Designing a minibinder against an AsnC/Lrp ligand binding domain

An exposed strand beside a helix poses a mixed chemical problem: the strand offers backbone groups for hydrogen bonding, while the side chains around it range from oily to charged. Such was the site on this target, an AsnC/Lrp ligand binding domain-containing transcription regulator from Alphaproteobacteria. All structures and outcomes here were computed, and none was measured in a laboratory.

Target sequence: MICDYVALLDARAVDRRTTVFVEISLSGQADETLAAFEREVSRIPDVLECHLMAGTADYLLKVAAADTDDFARIHRKYLATLPGVAQLQSSFALRTVFKTTALPL

Starting binder, 88 residues: SLSGKSPEEAAREMIEEAERAGMDPGDVIYLYVRYNEEGYRIARALARIFREKVRQAKSPEEREKLEKALREARELAEIIRRRLEARQ

Modelled complex:
């Protein structure tokens, strides 16, 4: 039965996405500006994480993209329309060296 | 930093940075995006540089990647231009 073999598939084996980290700077820091941005970014299916940052960038996004074409689509459809964005800087993860769920104390 | 550089200089540095990292040409257009006049001019400069690189491409595969990068740089320039107009 094909259903039995599907249960054996490792989700990692079918995931070919590239991780792109996107630093966002907003044009203002008013609470309503932050709230509007956060509301809209939370609706983007390709954005896996969104962190409010202490530093020069206001937010750090973790974006899943299959390739450069897919990131161009994500940017055009979603990122470029986010309210309050003055600039963004993207860093493509070339290789994930390691990943863990343990939080350091 | 790209601050204080002409759009052409900034675009060339972005391309060099992407090449050092072994990235495809299209990735460079998303390294630094500003939704202002400077960002518009940088996106236009990237498009001009990619057009010249398409002319000089040495293989069909290289040409195809560069043509894609050219289209994306032009699209980015248009996105920024429309945001600038919406602010007026």
């Amino acid at each position: 039965m094909i259903c039995d073999y599907v249960a054996l598939l490792d989700a990692r084996a079918v995931d070919r996405r590239t991780t792109v980290f996107v630093e966002i700077s907003l044009s203002g820091q008013a609470d309503e500006t932050l709230a509007a941005f956060e509301r809209e970014v939370s609706r983007i299916p390709d954005v896996l994480e969104c962190h409010l940052m202490a530093g020069t960038a206001d937010y750090l996004l973790k974006v899943a993209a299959a390739d450069t074409d897919d990131f161009a689509r994500i940017h055009r459809k979603y990122l470029a329309t986010l309210p309050g964005v003055a600039q963004l800087q993207s860093s493509f993860a070339l290789r994930t060296v390691f990943k863990t769920t343990a939080l350091p104390l | 930093s790209l601050s204080g550089k002409s759009p052409e200089e900034a675009a060339r540095e972005m391309i060099e940075e992407a090449e050092r990292a072994g990235m495809d040409p299209g990735d460079v257009i998303y390294l630094y995006v500003r939704y202002n006049e400077e960002g518009y001019r940088i996106a236009r400069a990237l498009a001009r540089i990619f057009r010249e690189k398409v002319r000089q491409a040495k293989s069909p595969e290289e040409r195809e990647k560069l043509e894609k990068a050219l289209r994306e740089a032009r699209e980015l320039a248009e996105i920024i231009r429309r945001r600038l107009e919406a602010r007026q």

In the starting model, binder residues 30 to 35 ran along the target strand from A86 to S90, and the binder's fourth helix faced the target helix spanning T68 to A80. Each variant was compared with the parent, the best design up to that point. All mutations were in the binder.

The first variant combined D27→A and L31→P. D27 had rested against target T68 and F92, and L31 had shared a backbone hydrogen bond with target S90. The pair was predicted to be harmful. Proline kept that bond, but A27 had no steady partner and binder M23 left F92. Lost packing or proline's backbone constraint may have been responsible.

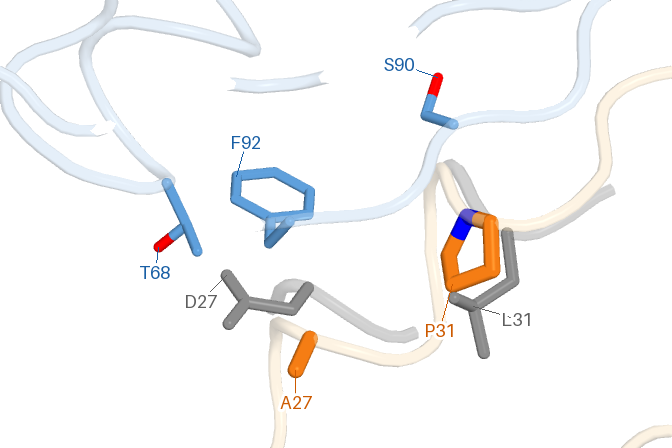
D27→A and L31→P near target T68, S90 and F92, with old side chains gray, new ones orange and target residues blue. The close-ups each come from a single predicted structure, whose polar contacts are dashed; the discussion ignores those that don't recur across predictions.

Next came A21→N and Y30→F. A21 had no steady target contact, whereas Y30 lay against target F71, A72 and H75 and hydrogen-bonded through its backbone to S90. Predicted affinity was about the same. N21 only grazed target L94, and F30 reproduced the tyrosine's contacts, suggesting that the hydroxyl was dispensable. The parent was retained.

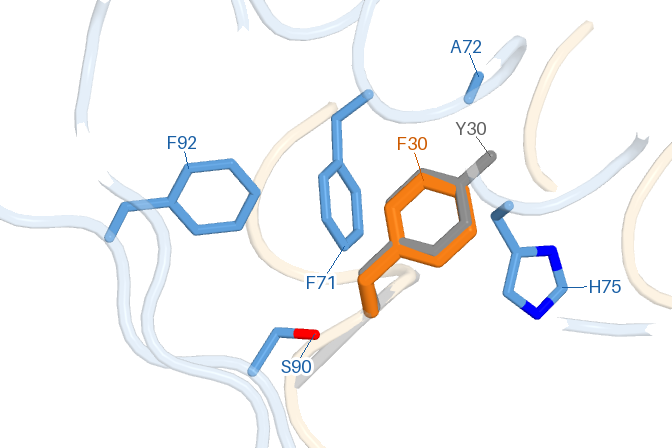
Y30→F beside target F71, A72, H75, S90 and F92.

R83→Y replaced an arginine that hydrogen-bonded to the backbone of target A80 and V85. The modelled interface deteriorated. Tyrosine packed against those residues and bonded to the backbone of target L82 and V85, while binder K68 stopped packing against target D69. Arginine's flexible, positively charged donor group probably suited the backbone carbonyls at this helix end better.

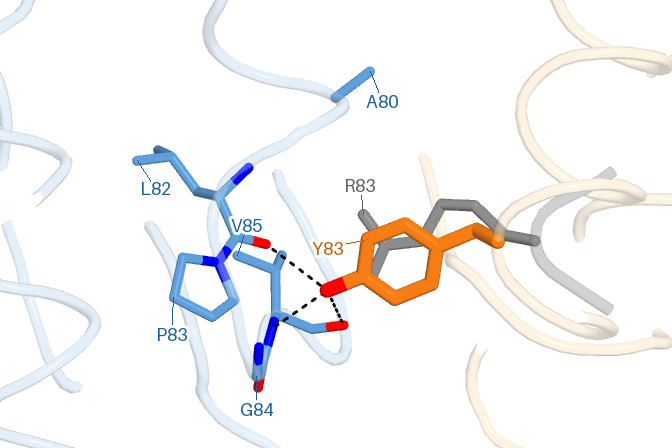
R83→Y near target A80, L82 and V85.

L31→P was then combined with V33→I and K65→R. L31 had its backbone bond to target S90, V33 both packed against and paired backbones with target L88, and K65 had no steady partner. Predicted affinity was lower. Both backbone bonds survived, I33 leaned on target H75 instead of L88, R65 stayed clear of the target, and binder M23 again left F92. Proline, shared with the first variant, was a suspect but was never tested alone.

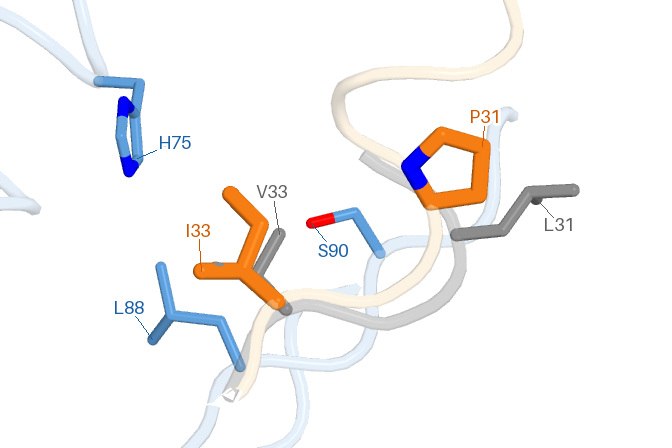
V33→I and L31→P with target H75, L88 and S90.

Y30→L exchanged the ring lying against target F71, A72 and H75 for a branched aliphatic group. It was predicted to be harmful. Leucine reached the same three residues but lost the backbone-to-backbone bond with S90. Binder V33 also stopped packing on L88, and Y35 lost its hydrogen bond to H75. The ring may have helped seat the whole segment along the strand.

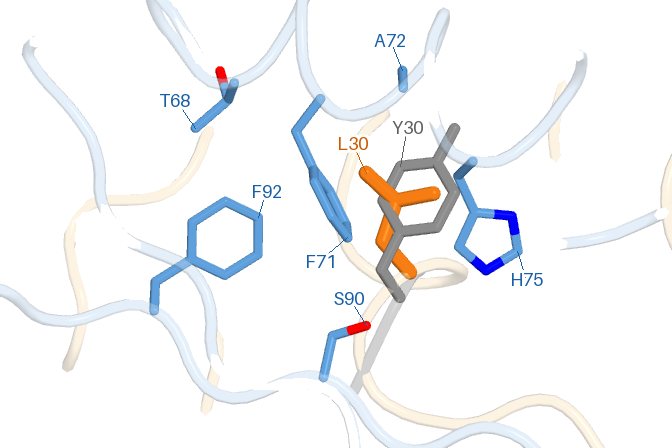
Y30→L among target F71, A72, H75 and S90.

G26→T and V33→M altered a glycine with no steady contact and the valine paired with target L88. The modelled interface deteriorated sharply. T26 found no partner, while M33 reached target F71 and H75 and gave up both packing and backbone pairing with L88. The longer side chain may have pulled the segment off the strand, although threonine could also have disturbed the binder's second helix.

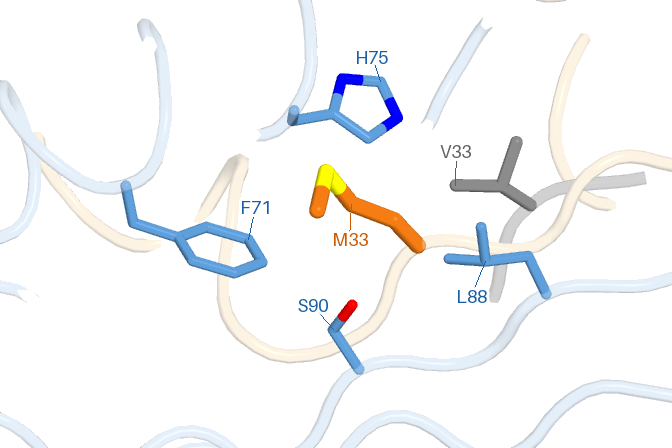
V33→M near target F71, H75 and L88.

Another variant joined D27→A, V33→I and R34→A. D27 had touched target T68 and F92, V33 had paired with L88, and R34 had packed against and hydrogen-bonded to Q87. Predicted affinity was much higher, and this became the parent. A27 lay against F92, as the ring of Y30 now did too. I33 touched both H75 and L88 and kept its backbone bond, A34 only brushed A86 and Q87, and L31 lost its bond to S90. Trimming two charged side chains may have let the surfaces settle closer, but no single mutation could be credited.

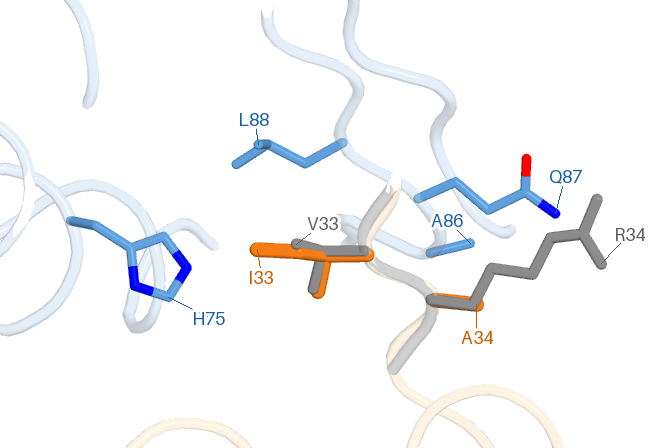
V33→I and R34→A beside target H75, A86, Q87 and L88.

Y35→I removed a tyrosine that hydrogen-bonded to target H75, packed against A80, V85 and L88, and paired backbones with A86. The mutation was predicted to be very harmful. Isoleucine contacted only A86, and binder R83 lost its bond to V85. A short side chain without a hydroxyl apparently could not bridge the target's strand and helix.

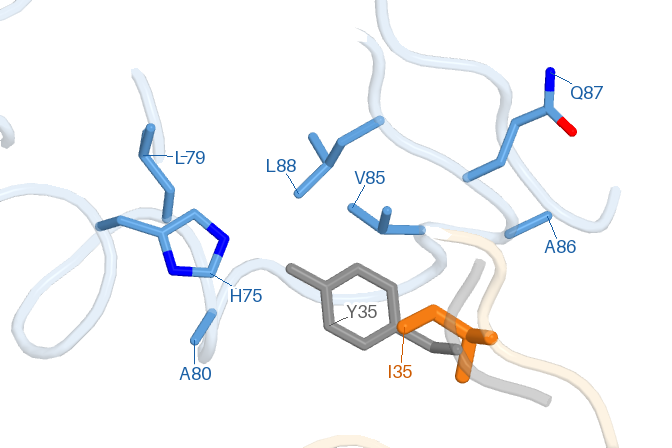
Y35→I with target H75, A80, V85, A86 and L88.

L31→Y changed a leucine that now only skimmed target Q89 and S90. The modelled interface was essentially unchanged, so the parent stayed. Y31 regained the backbone bond to S90, and binder M23 touched target L94. The ring itself found no steady packing, which may explain why the added bulk mattered little.

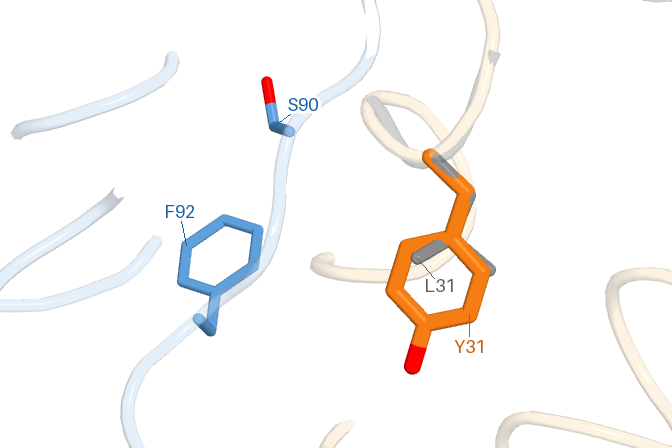
L31→Y near target S90 and F92.

Y30→F was tried alone, with the tyrosine now touching target F92 as well as F71, A72 and H75. It was predicted to be helpful and was carried forward. Phenylalanine kept the same packing and S90 bonds, so the contacts did not explain the gain. Shedding a hydroxyl may have eased burial in this largely nonpolar pocket, though the earlier variant containing this mutation, with A21→N and on a different parent, had shown no benefit.

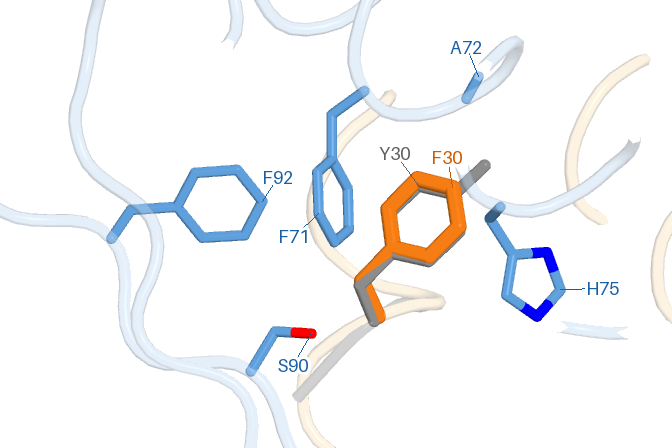
Y30→F among target F71, A72, H75, S90 and F92.

F30→L and R83→T together replaced the ring in that pocket and the arginine bonded to the backbone of target A80 and V85. Predicted affinity was far lower. L30 lost F92 and the backbone-to-backbone bond with S90, and T83 made no steady contact. Binder D24 also lost a hydrogen bond to target T68 and sat near the like-charged D69. Both mutations plausibly contributed, since each position had been sensitive alone.

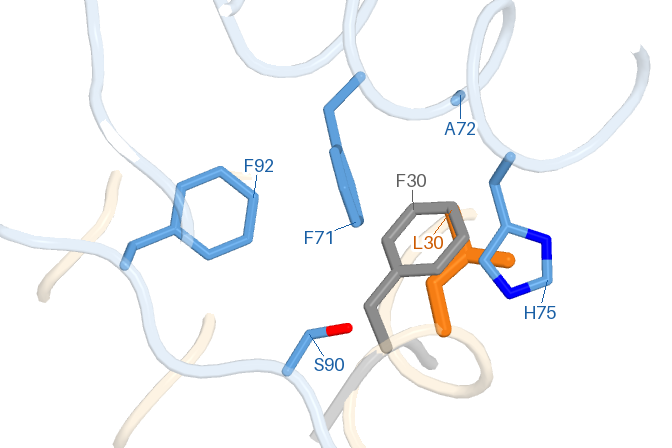
F30→L beside target F71, A72, H75, S90 and F92.

L2→Y was paired with E72→L. L2 had no steady target contact, and binder E72 sat close to target D69, another acid. The modelled interface improved, and both mutations entered the parent. Y2 made no steady contact either, while L72 packed against target A72. Exchanging charge repulsion for nonpolar contact was the likelier cause, although neither mutation was tested separately.

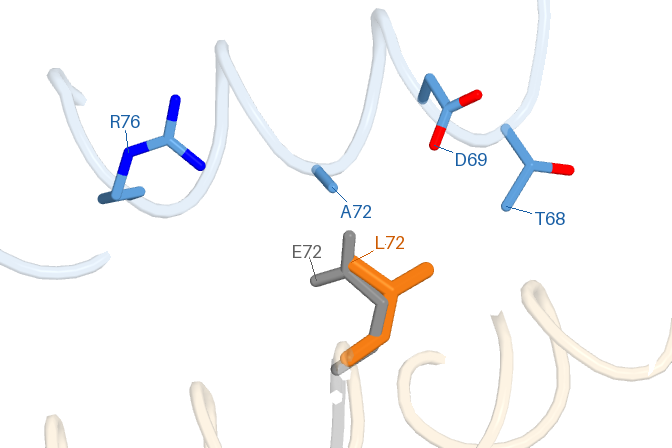
E72→L near target D69, A72 and R76.

I33→H altered the residue that packed against target H75 and L88 and paired backbones with L88. This was predicted to be strongly harmful. Histidine kept those contacts and even added a hydrogen bond to H75, so lost contacts were not the explanation. Burying a polar ring in a space suited to an aliphatic group may have cost more than the bond returned.

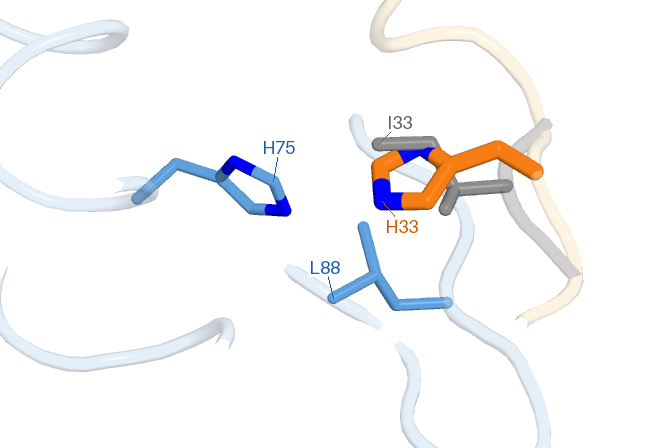
I33→H with target H75 and L88.

K68→R changed the binder lysine that formed a salt bridge with target D69. The exchange was predicted to be harmless, with no gain, and was not kept. Arginine touched D69 without forming the bridge, suggesting that this particular pairing contributed little.

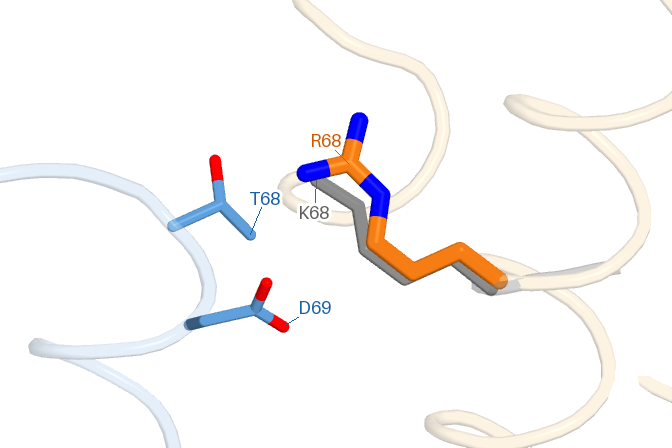
K68→R beside target T68 and D69.

F30→R and L31→N replaced the ring among target F71, A72, H75 and F92 and the leucine skimming Q89 and S90. The modelled interface deteriorated greatly. R30 hydrogen-bonded to H75 but lost F92 and the backbone-to-backbone bond with S90, to which N31 now bonded. A charge in the nonpolar pocket was the probable problem, though asparagine's share was unresolved.

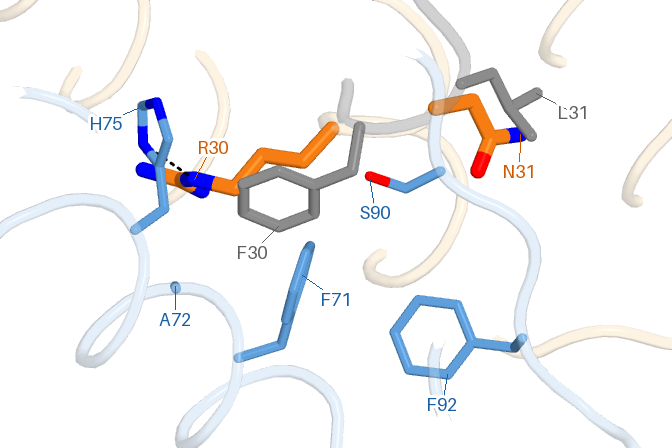
F30→R and L31→N near target F71, H75, S90 and F92.

A34→V enlarged a side chain that only brushed target A86 and Q87. Predicted affinity hardly moved, and alanine was retained. Valine packed against Q87, while binder K68 lost its salt bridge. Position 34 appeared to tolerate either small side chain.

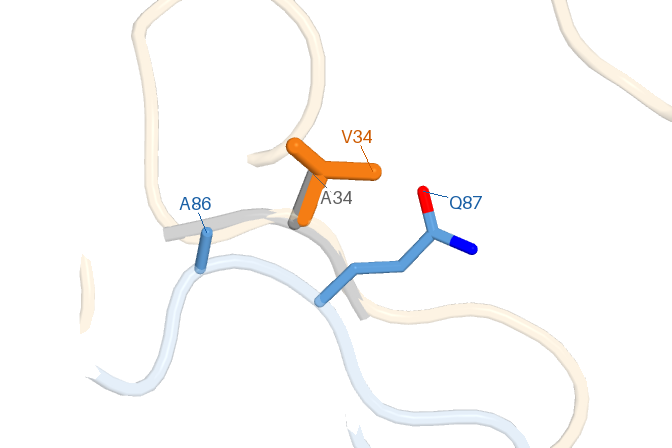
A34→V beside target A86 and Q87.

I33→V restored the original residue where isoleucine touched target H75 and L88. The reversal was predicted to be harmless but no better, so isoleucine stayed. Valine kept the packing and backbone bond with L88, and binder Y35 now packed against H75 and L88. This suggested that the earlier large gain owed more to D27→A, R34→A or both than to V33→I.

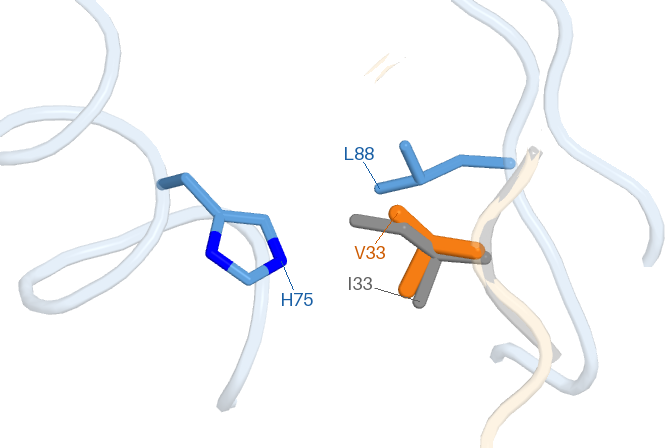
I33→V with target H75 and L88.

Y32→F removed the hydroxyl from a ring lying against target Q87 and Q89. The modelled interface neither improved nor deteriorated appreciably, and the parent was kept. Phenylalanine touched both glutamines, so the ring alone seemed sufficient.

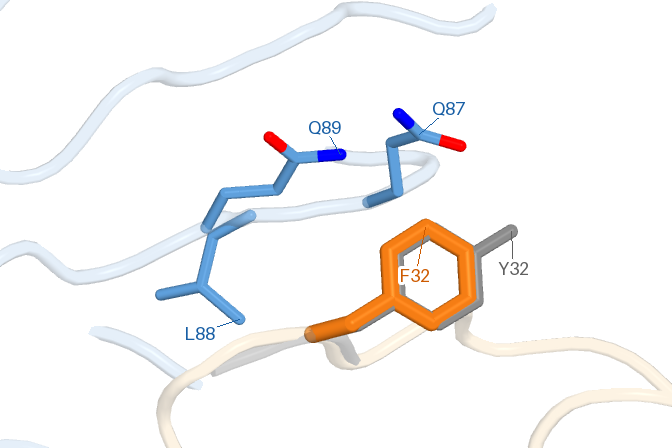
Y32→F against target Q87 and Q89.

F30→V shortened the side chain that contacted target F71, A72, H75 and F92. Predicted affinity was much lower. Valine still touched F71 and F92 but lost A72, H75 and the backbone-to-backbone bond with S90. It was probably too small to span the pocket, and its branching is also less favorable in a helix.

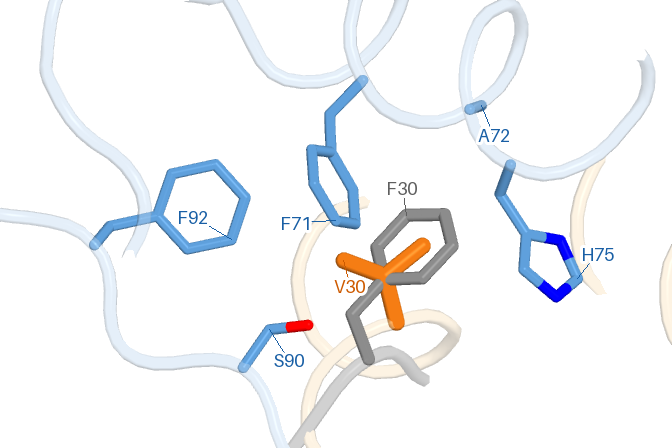
F30→V among target F71, A72, H75, S90 and F92.

The best design overall was the variant that introduced L2→Y and E72→L, having inherited D27→A, Y30→F, V33→I and R34→A. Its modelled interface was confident and far better than that of the start.

Final binder: SYSGKSPEEAAREMIEEAERAGMDPGAVIFLYIAYNEEGYRIARALARIFREKVRQAKSPEEREKLEKALRLARELAEIIRRRLEARQ

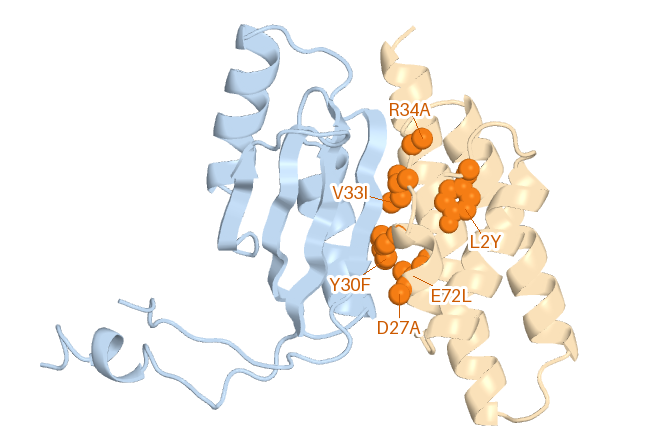
The final complex, with the target pale blue, the binder pale orange and side chains that differ from the start as orange spheres.

The predictions favored a binder that paired its backbone with target A86, L88 and S90 and anchored that segment with well-fitted side chains. Binder position 30 needed an aromatic ring, preferably phenylalanine, among target F71, A72, H75 and F92. Position 33 suited valine or isoleucine against L88, position 35 a tyrosine reaching H75, and position 83 an arginine bonding to the backbone of A80 and V85. Small, uncharged residues at binder 27 and 34 and leucine in place of the acid at 72 were also favored, though only as parts of combined changes. Binder positions 31, 32 and 68 accepted the single substitutions tried.

The predictions argued against leucine or valine at binder 30, histidine at 33, isoleucine at 35 and tyrosine at 83. On evidence from combined mutations, they also discouraged arginine at 30, proline at 31, methionine at 33, threonine at 83 and an acid facing target D69. New hydrogen bonds to target H75 did not rescue variants that put polar side chains in place of the nonpolar anchors.